Minibinder design against the pEK499-p136 HEPN domain-containing protein from Bacteroidota

Target sequence: MVKEIELKKEYKFMYENFIISSQHELYLLLEESNGIIDALKFNFSIYKYGYPNDEALGAHPLAKFGLKWYSFFEVENSPWIEELKVANRVHHRHEDSLYKDRKHYTVTFKDVTLDVITSSPFEVVELTRNDIIRFVNEQIDYLNVD

Starting binder: MRPLTPLQEELAELAREKAKRKGLKIREIDEEDILTVIVYPPGEPPPSKYSAKNMQIHHLPRQ

Predicted structure:
Amino acid sequence: MVKEIELKKEYKFMYENFIISSQHELYLLLEESNGIIDALKFNFSIYKYGYPNDEALGAHPLAKFGLKWYSFFEVENSPWIEELKVANRVHHRHEDSLYKDRKHYTVTFKDVTLDVITSSPFEVVELTRNDIIRFVNEQIDYLNVD
Amino acid sequence: MRPLTPLQEELAELAREKAKRKGLKIREIDEEDILTVIVYPPGEPPPSKYSAKNMQIHHLPRQ
Repeated sequence: MVKEIELKKEYKFMYENFIISSQHELYLLLEESNGIIDALKFNFSIYKYGYPNDEALGAHPLAKFGLKWYSFFEVENSPWIEELKVANRVHHRHEDSLYKDRKHYTVTFKDVTLDVITSSPFEVVELTRNDIIRFVNEQIDYLNVD
Repeated sequence: MRPLTPLQEELAELAREKAKRKGLKIREIDEEDILTVIVYPPGEPPPSKYSAKNMQIHHLPRQ
């Protein structure tokens, strides 16, 4: 079941699907106005974006769940979160409660969909171009050559 | 690669230049009108998309 998320500002999710990710942070860059770029920030564990993989058979049935095009949703009782939880039971340190705070978000664009599994609620943030450049620089600096 | 916004072009070039200077590897994947630029450490297998460990930029052209 999907629940549309109402944001304070109405965004057009048609062509503003520029995504930057590193470590466990994903930014979906949205509208730029007066030098400020609004973005959705996700603290993710896994995501799919523009992926034609059949793994998400139940994650993309727009007509079946009442998804609107160009919109932002939370997927309640996510089959994907359930699959991840069941798959993780093979590890001796697994507890199902590790998944109780996982969230599944989906963003529907014109030709692609973003699905992301997060450990915490999404955030709306405002970034400058320099903030984004700094993020890319810092995340590349984090990587080790050895 | 068709067509990137100026910001997208700047970030892709930043990633390429910085990876070169640091001796990191870069993988570029052009699939389904999405350009994915991935920066990763040497000595690791080329990553697939969507790994949380790597620096990744996914570009869709704006109209």

All structures and effects on binding described here come from computer modelling rather than measurement.

1. What do Lys18Thr, His59Tyr and Gln63Leu do to the starting binder? Lys18, on its helix, hydrogen-bonds to target Asn137, touches Ile140 and forms a salt bridge with Asp141. His59 rests on target Phe18, and Gln63 grazes Tyr15. The mutant ranks far worse, so the start remains the current lead. No binding mode is predicted reliably, leaving the cause unclear.

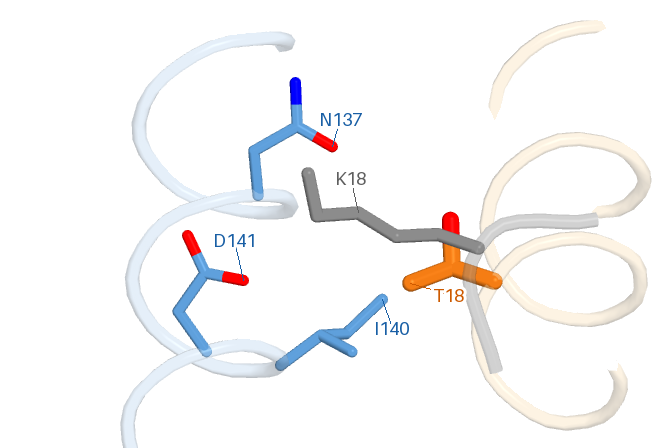
Lys18Thr, with the old side chain gray, the new one orange, and target Asn137, Ile140 and Asp141 blue. The close-ups each come from a single predicted structure, whose polar contacts are dashed; the discussion ignores those that don't recur across predictions.

2. How do Leu14Ala, Leu24Arg and Ile34Val fare? Binder Leu14 covers target Val136 and Asn137, Leu24 meets Leu143 and Val145, and Ile34 leans on Tyr49. The set is predicted to be severely damaging and is discarded. Its placement is uncertain, but shrinking two hydrophobic side chains and charging a third plausibly disrupts packing.

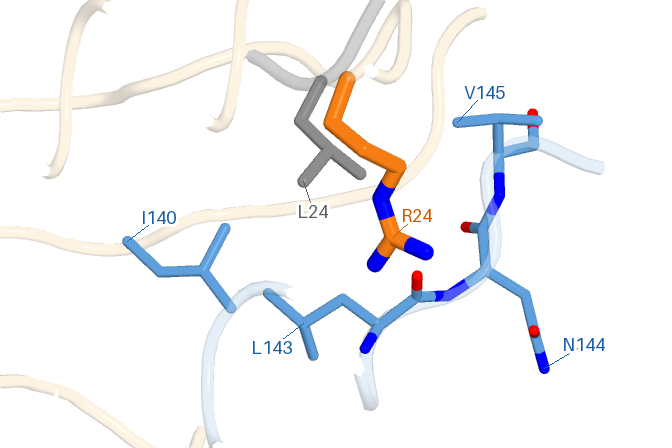
Leu24Arg overlaid on the earlier pose, with target Ile140, Leu143, Asn144 and Val145.

3. What follows from Leu7Phe and Gln56Phe? Leu7, on the binder's helix, touches target Phe18 and Arg129, while Gln56, on its third strand, pairs backbones with Ser21. The mutant outperforms the start in silico and becomes the current lead. Phe7 lies against target Arg129, Ile132 and Ile133, and Phe56 against Val136, Gln139 and Ile140. Both probably bury more of this largely hydrophobic helix face, though their contributions cannot be separated.

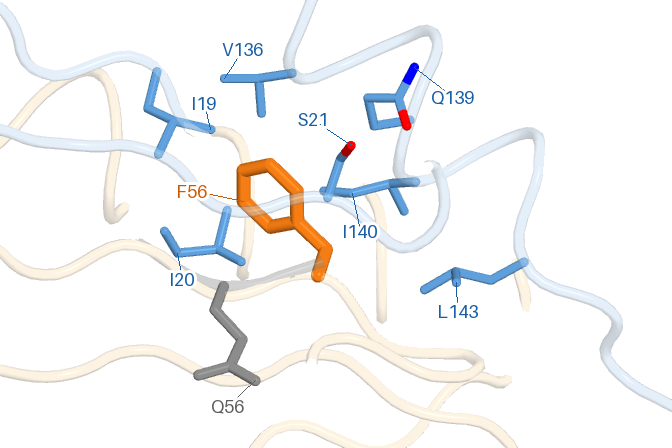
Gln56Phe among target Ile20, Ser21, Val136, Gln139 and Ile140.

4. What about Phe56Leu with His59Tyr? Binder Phe56 sits on the target helix, and His59 touches target Phe18, Tyr47 and Tyr49, hydrogen-bonding to Tyr47. The ranking hardly moves, and the current lead stays. Leu56 pairs backbones with target Ser21, while Tyr59 keeps only Phe18. New packing by binder Phe7, Leu11 and Met55 may offset the losses.

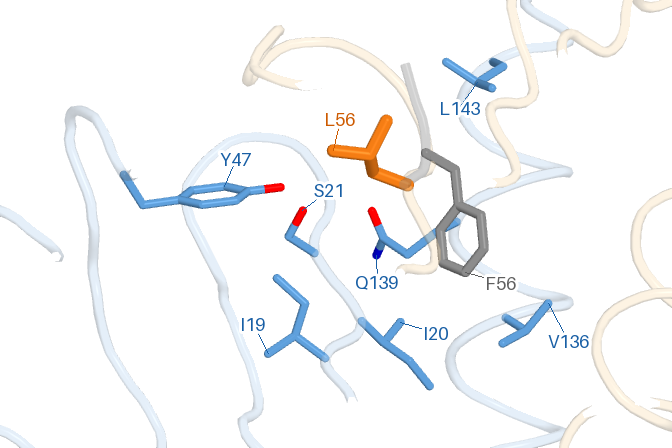
Phe56Leu near target Ile20, Ser21, Val136 and Gln139.

5. How does the binder respond to Lys22Leu, Phe56Leu and His58Leu? Lys22 contacts target Ile140 and Asp141, Phe56 covers Val136, Gln139 and Ile140, and His58 skims Phe18 and Ile19. The trio is predicted to stabilize the complex, making this the current lead. Leu56 retains the ring's partners, Leu22 and Leu58 touch only lightly, and binder Lys18 gains a hydrogen bond to the backbone of target Asn137. Leucine may suit these mostly nonpolar surroundings, but the contacts explain little of the gain.

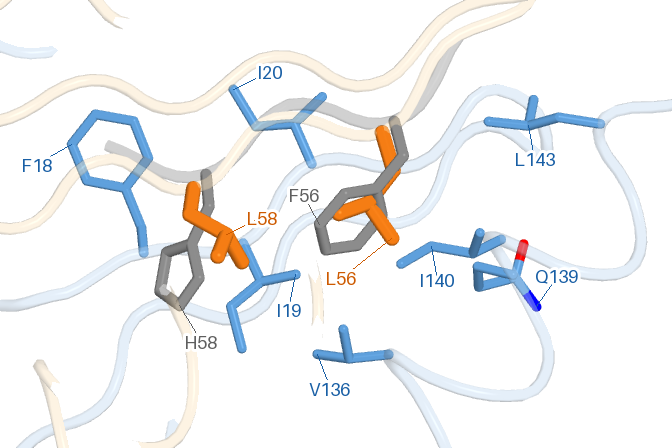
Phe56Leu and His58Leu with target Phe18, Ile19, Val136, Gln139 and Ile140.

6. Do Tyr50Asn, Asn54Gly and Ile57Val matter? Binder Tyr50 rests on target Ile46, Asn54 brushes Leu143, and Ile57 lies loosely by Ile19, Ile20 and Tyr47. They are predicted to be tolerated, without displacing the current lead. Asn50 loses contact, while the backbones of Gly54 and Val57 hydrogen-bond to target Gln23 and Ser21, respectively, perhaps compensating.

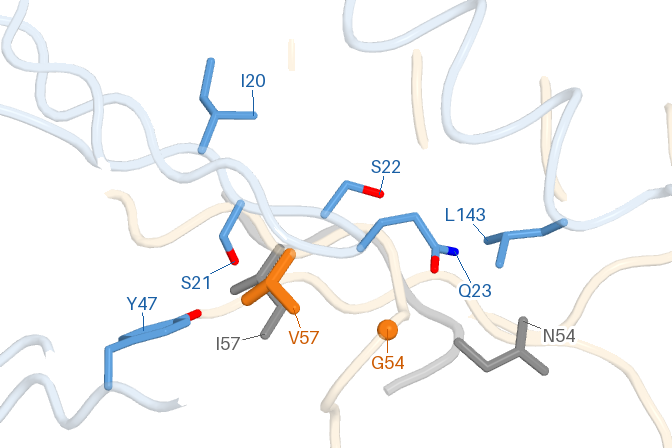
Ile57Val and Asn54Gly beside target Ile20, Ser21, Gln23 and Tyr47.

7. What happens with Lys18Ser and Lys49Gln? Binder Lys18 bonds to target Asn137 and Asp141 and touches Ile140, whereas Lys49 only skirts Tyr47 and Lys48. The mutant ranks level with the current lead and is set aside. Gln49 grazes target Ile46, and Ser18 keeps just Ile140, suggesting that the lysine's salt bridge and hydrogen bonds are dispensable here.

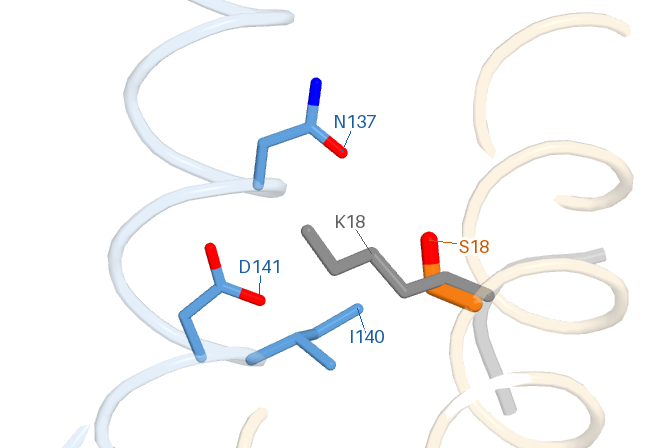
Lys18Ser facing target Asn137, Ile140 and Asp141.

8. Where do Glu10Gln, Lys49Gln and Leu56Ile take the design? Binder Glu10 is marginally in contact with target Ile133, as Lys49 is with Tyr47 and Lys48, while Leu56 lies on the target helix. The predicted effect is neutral, so none is kept. Gln10 stays peripheral, Gln49 meets target Ile46 and Lys48, and Ile56 touches Ile20, Ser22, Val136 and Ile140. That site seems to accept several hydrophobic shapes.

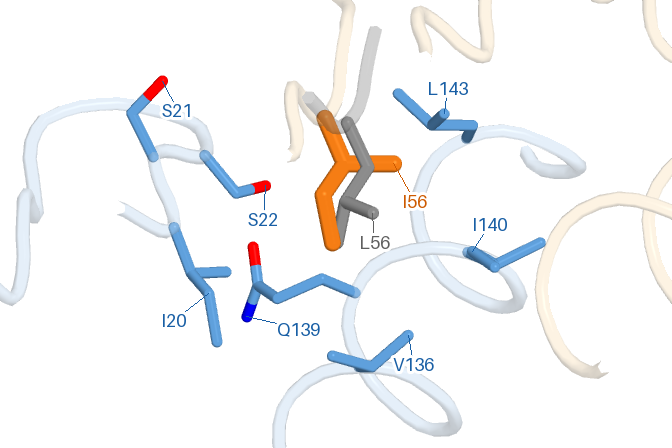
Leu56Ile amid target Ile20, Ser22, Val136 and Ile140.

9. What if Glu10Gln accompanies Ile57Leu? Binder Glu10 just reaches target Ile133, and Ile57 brushes Ile19, Ile20 and Tyr47. This mutant matches the current lead in silico without replacing it. Gln10 changes little, and Leu57 pairs backbones with target Ser21, as valine did, an interaction that needs no particular aliphatic side chain.

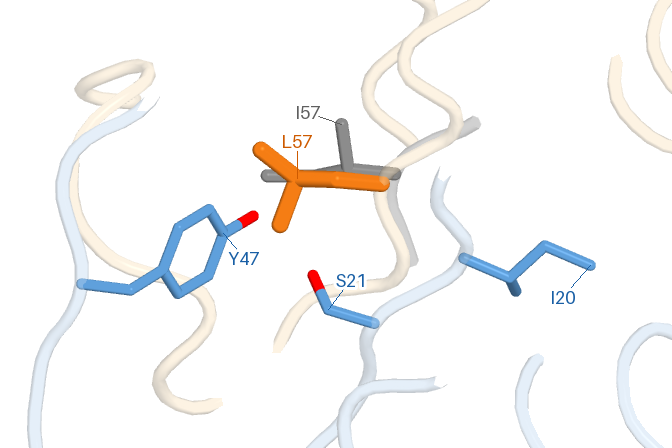
Ile57Leu alongside target Ile20, Ser21 and Tyr47.

10. How do the loop mutations Tyr50Asn, Lys53Pro and Met55Asn perform? Binder Tyr50 touches target Ile46, Lys53 has no lasting partner, and Met55 skims Ser21, Ser22 and Leu143. They are predicted to be tolerated but are not adopted. Asn50 hydrogen-bonds to the backbone of target Tyr49, Pro53 grazes Gln23, and Asn55's backbone bonds to Ser22. This loop appears to depend little on these side chains.

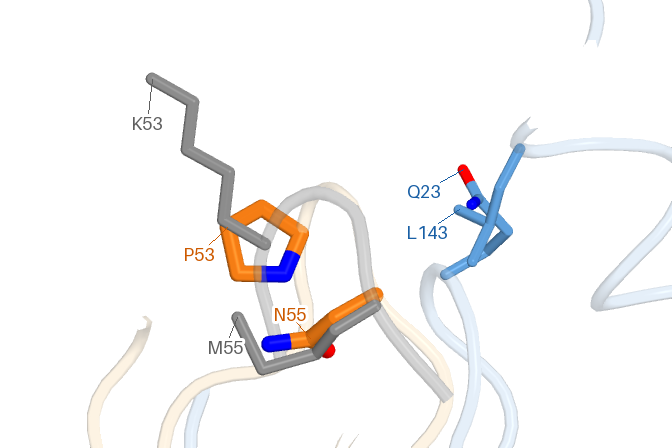
Met55Asn and Lys53Pro near target Gln23 and Leu143.

11. What comes of Ala15Leu, Leu24Thr and Leu60Asp? Binder Ala15 lies just within reach of target Ile140, Leu24 rests on Leu143, and Leu60 makes no consistent contact. The mutant badly underperforms in silico and is dropped. Leu15 meets target Val136 and Ile140, Thr24 keeps Leu143, and Asp60 finds no partner. The binder repositions and its Leu56 loses target Val136 and Gln139, possibly crowded out by Leu15.

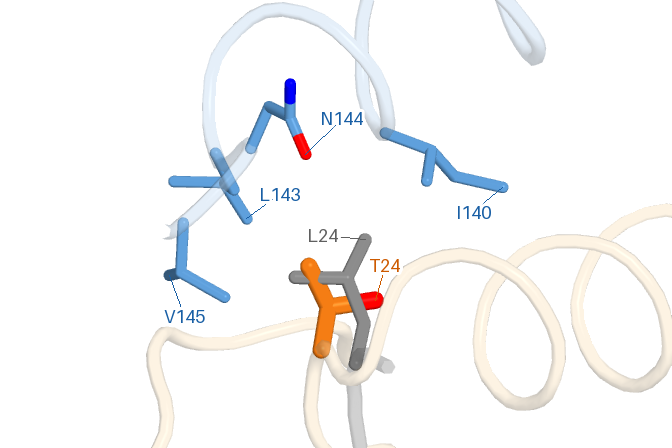
Leu24Thr with target Ile140, Leu143, Asn144 and Val145.

12. What is the effect of Lys18Arg and Leu24Val? Binder Lys18 engages target Asn137, Ile140 and Asp141, and Leu24 touches Leu143. The ranking is essentially unchanged, as is the current lead. Arg18 keeps the salt bridge but loses the hydrogen bonds to target Asn137, while Val24 meets Leu143 and Asn144. Conserved charge and hydrophobicity probably account for the tolerance.

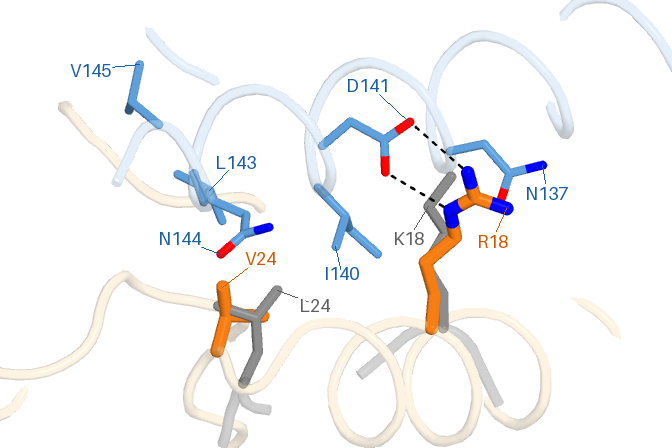
Lys18Arg and Leu24Val opposite target Asn137, Ile140, Asp141, Leu143 and Asn144.

13. What do Asp30Pro, Lys53Pro and His59Tyr produce? Binder Asp30 and Lys53 lack stable target contacts, and His59 touches target Tyr49. The combination is predicted to be advantageous and becomes the current lead. Neither proline engages the target, but Tyr59 pairs backbones with target Ile19, lies against Ile19, Tyr47 and Tyr49, and hydrogen-bonds to Tyr47. Binder Ser51 also bonds to that Tyr47. Since His59Tyr brought no gain in earlier combinations, any benefit probably depends on context, perhaps stiffening by the prolines.

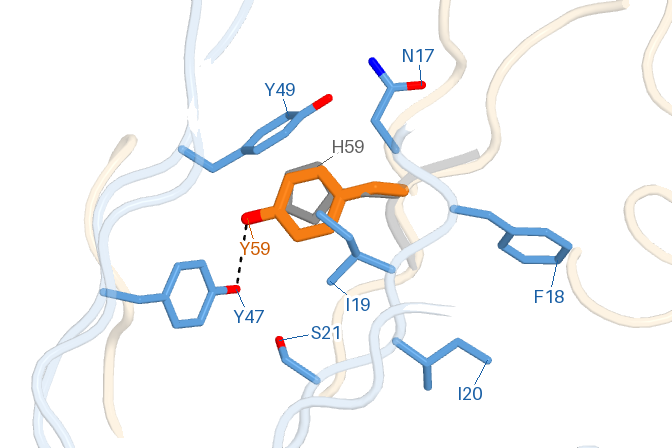
His59Tyr beside target Ile19, Tyr47 and Tyr49.

14. How do Leu22Met and Pro41Leu compare? Binder Leu22 now touches target Asn144, and Pro41 brushes Leu143. The mutant ranks about even and is not retained. Met22 meets target Ile140 and Asp141, and Leu41 spans Leu143, Asn144 and Val145. Extra packing near the target's C-terminus seems to add little.

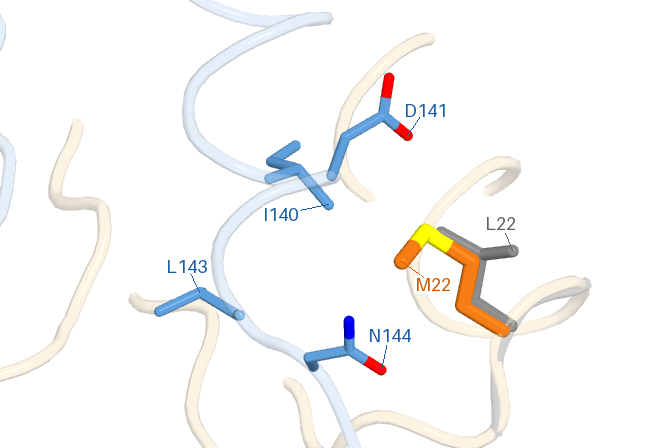
Leu22Met near target Ile140, Asp141 and Asn144.

15. What results from Phe7Leu, Leu24Ile and Leu60Val? Binder Phe7 contacts target Phe18, Arg129, Ile132 and Ile133, Leu24 meets Leu143, and Leu60 touches Phe18. The set is predicted to destabilize the complex greatly and is abandoned. Ile24 adds target Ile140 and Asn144, and Val60 keeps Phe18, but Leu7 retains only Arg129. Losing the ring's hydrophobic coverage is the likeliest cause, though it is not tested alone.

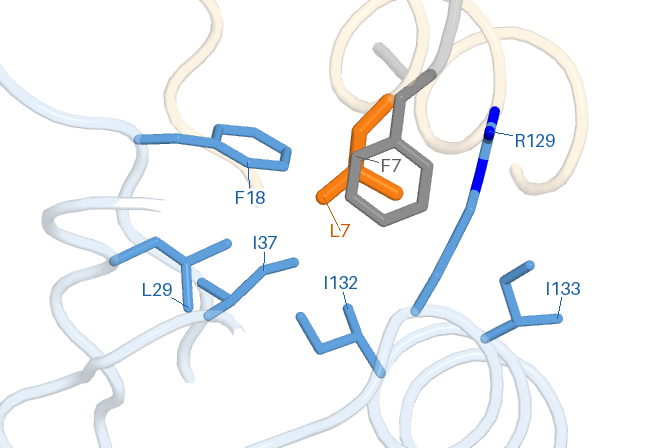
Phe7Leu among target Phe18, Arg129, Ile132 and Ile133.

16. How do Leu14Tyr, Glu31Asp and Asn54Phe play out? Binder Leu14 covers target Val136 and Asn137, Glu31 grazes Tyr51, and Asn54 hydrogen-bonds to Gln23. The mutant ranks much worse, leaving the current lead in place. Tyr14 meets target Ile133 and Asn137, Asp31 loses contact, and Phe54 takes up Ile19, Val136, Gln139 and Ile140. The new rings may force the accompanying rearrangement, which pulls binder Phe7, Gln8 and Leu11 off target Phe18.

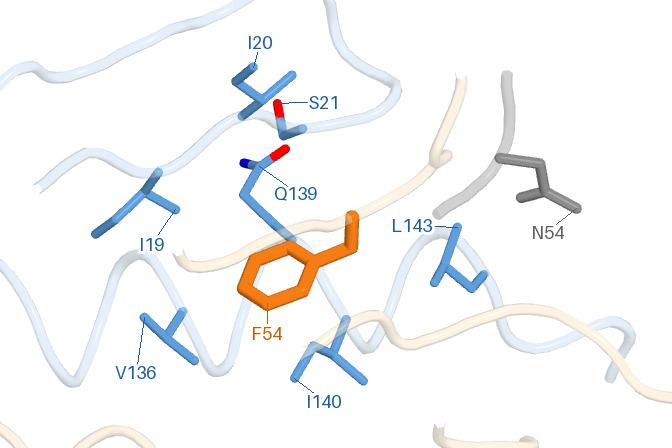
Asn54Phe, with the old binder overlaid on the new pose, by target Ile19, Val136, Gln139 and Ile140.

17. What changes with Leu22Asn and Tyr50Glu? Binder Leu22 leans on target Asn144, and Tyr50 on Lys48. Both are predicted to be tolerated together, and the current lead stands. Asn22 hydrogen-bonds to target Asp141, while Glu50 still touches Lys48. Neither position appears to need a hydrophobic side chain.

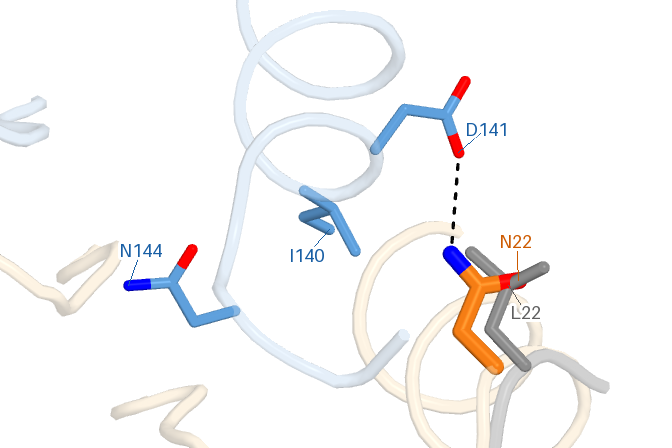
Leu22Asn with target Ile140, Asp141 and Asn144.

18. What do Lys18Tyr, Ile34Phe and Ser51Glu bring? Binder Lys18 bonds to target Asn137 and Asp141, Ile34 touches Tyr49, and Ser51 contacts Phe44 and hydrogen-bonds to the backbone of Tyr47. The mutant underperforms heavily in silico and is rejected. Tyr18 offers only packing, Phe34 leaves the target, and Glu51 scarcely reaches Tyr47. Because Lys18Ser was tolerated, the losses at binder positions 34 and 51, or Tyr18's bulk, are likelier causes than the missing salt bridge.

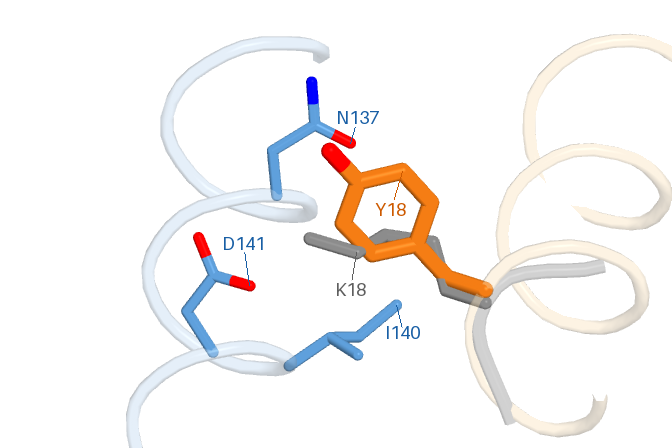
Lys18Tyr against target Asn137, Ile140 and Asp141.

19. How do Phe7Tyr, Gln8Ile and Asp33Glu fare? Binder Phe7 contacts target Phe18, Arg129, Ile132 and Ile133, Gln8 touches Phe18, and Asp33 sits near the similarly charged Asp111. The mutant ranks worse and is not kept. Tyr7 hydrogen-bonds to the backbone of target Arg129 but loses Phe18, which Ile8 still touches. Glu33 presses against target Asp111 and Val112, and binder Leu14 loses its helix contacts. Charge repulsion or a hydroxyl-induced shift of the binder helix could be responsible.

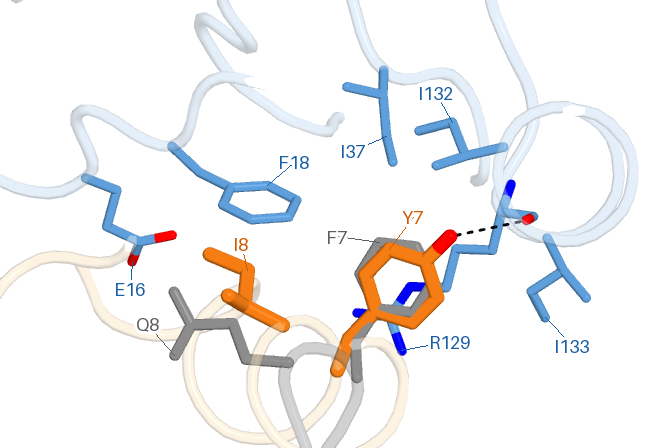
Phe7Tyr and Gln8Ile near target Phe18, Arg129, Ile132 and Ile133.

The best design overall is mutant 13, which ranks far better than the start and has a confidently predicted interface. It carries Leu7Phe, Lys22Leu, Asp30Pro, Lys53Pro, Gln56Leu, His58Leu and His59Tyr.

Final binder: MRPLTPFQEELAELAREKAKRLGLKIREIPEEDILTVIVYPPGEPPPSKYSAPNMLILYLPRQ

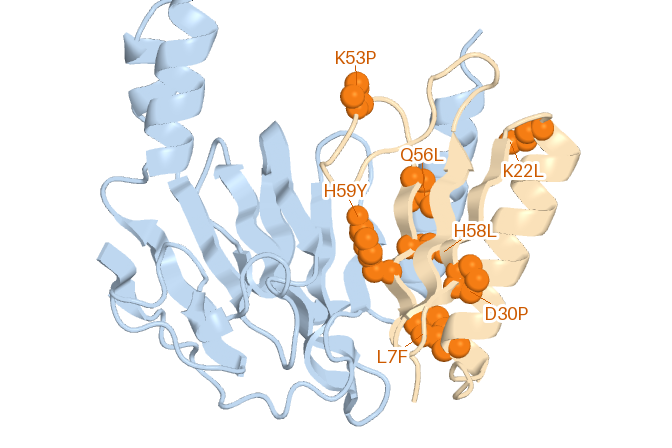
The final complex, with the target pale blue, the binder pale orange and side chains that differ from the start as orange spheres.

The predictions favor hydrophobic coverage of target Phe18 and the helix face bearing Ile132, Ile133, Val136, Ile140 and Leu143. On the binder, that means phenylalanine at 7, leucines at 11 and 14, leucine or isoleucine at 56, and leucine or valine at 24. They also favor a binder strand that pairs backbones with target Ile19 and Ser21, with Leu58 against target Ile20 and Leu60 against Phe18. Binder Ile34, Ser51 and Tyr59 supply the packing and hydrogen bonds around target Tyr47 and Tyr49.

Binder positions 22 and 50 accept varied chemistry, and 18 tolerates lysine, arginine or serine. The predictions argue against replacing binder Phe7, Leu14, Ile34 or Leu60, adding bulk at 15, 18 or 54, and extending an acidic side chain toward target Asp111. Each of these cautions comes from combined mutations, so none is established in isolation.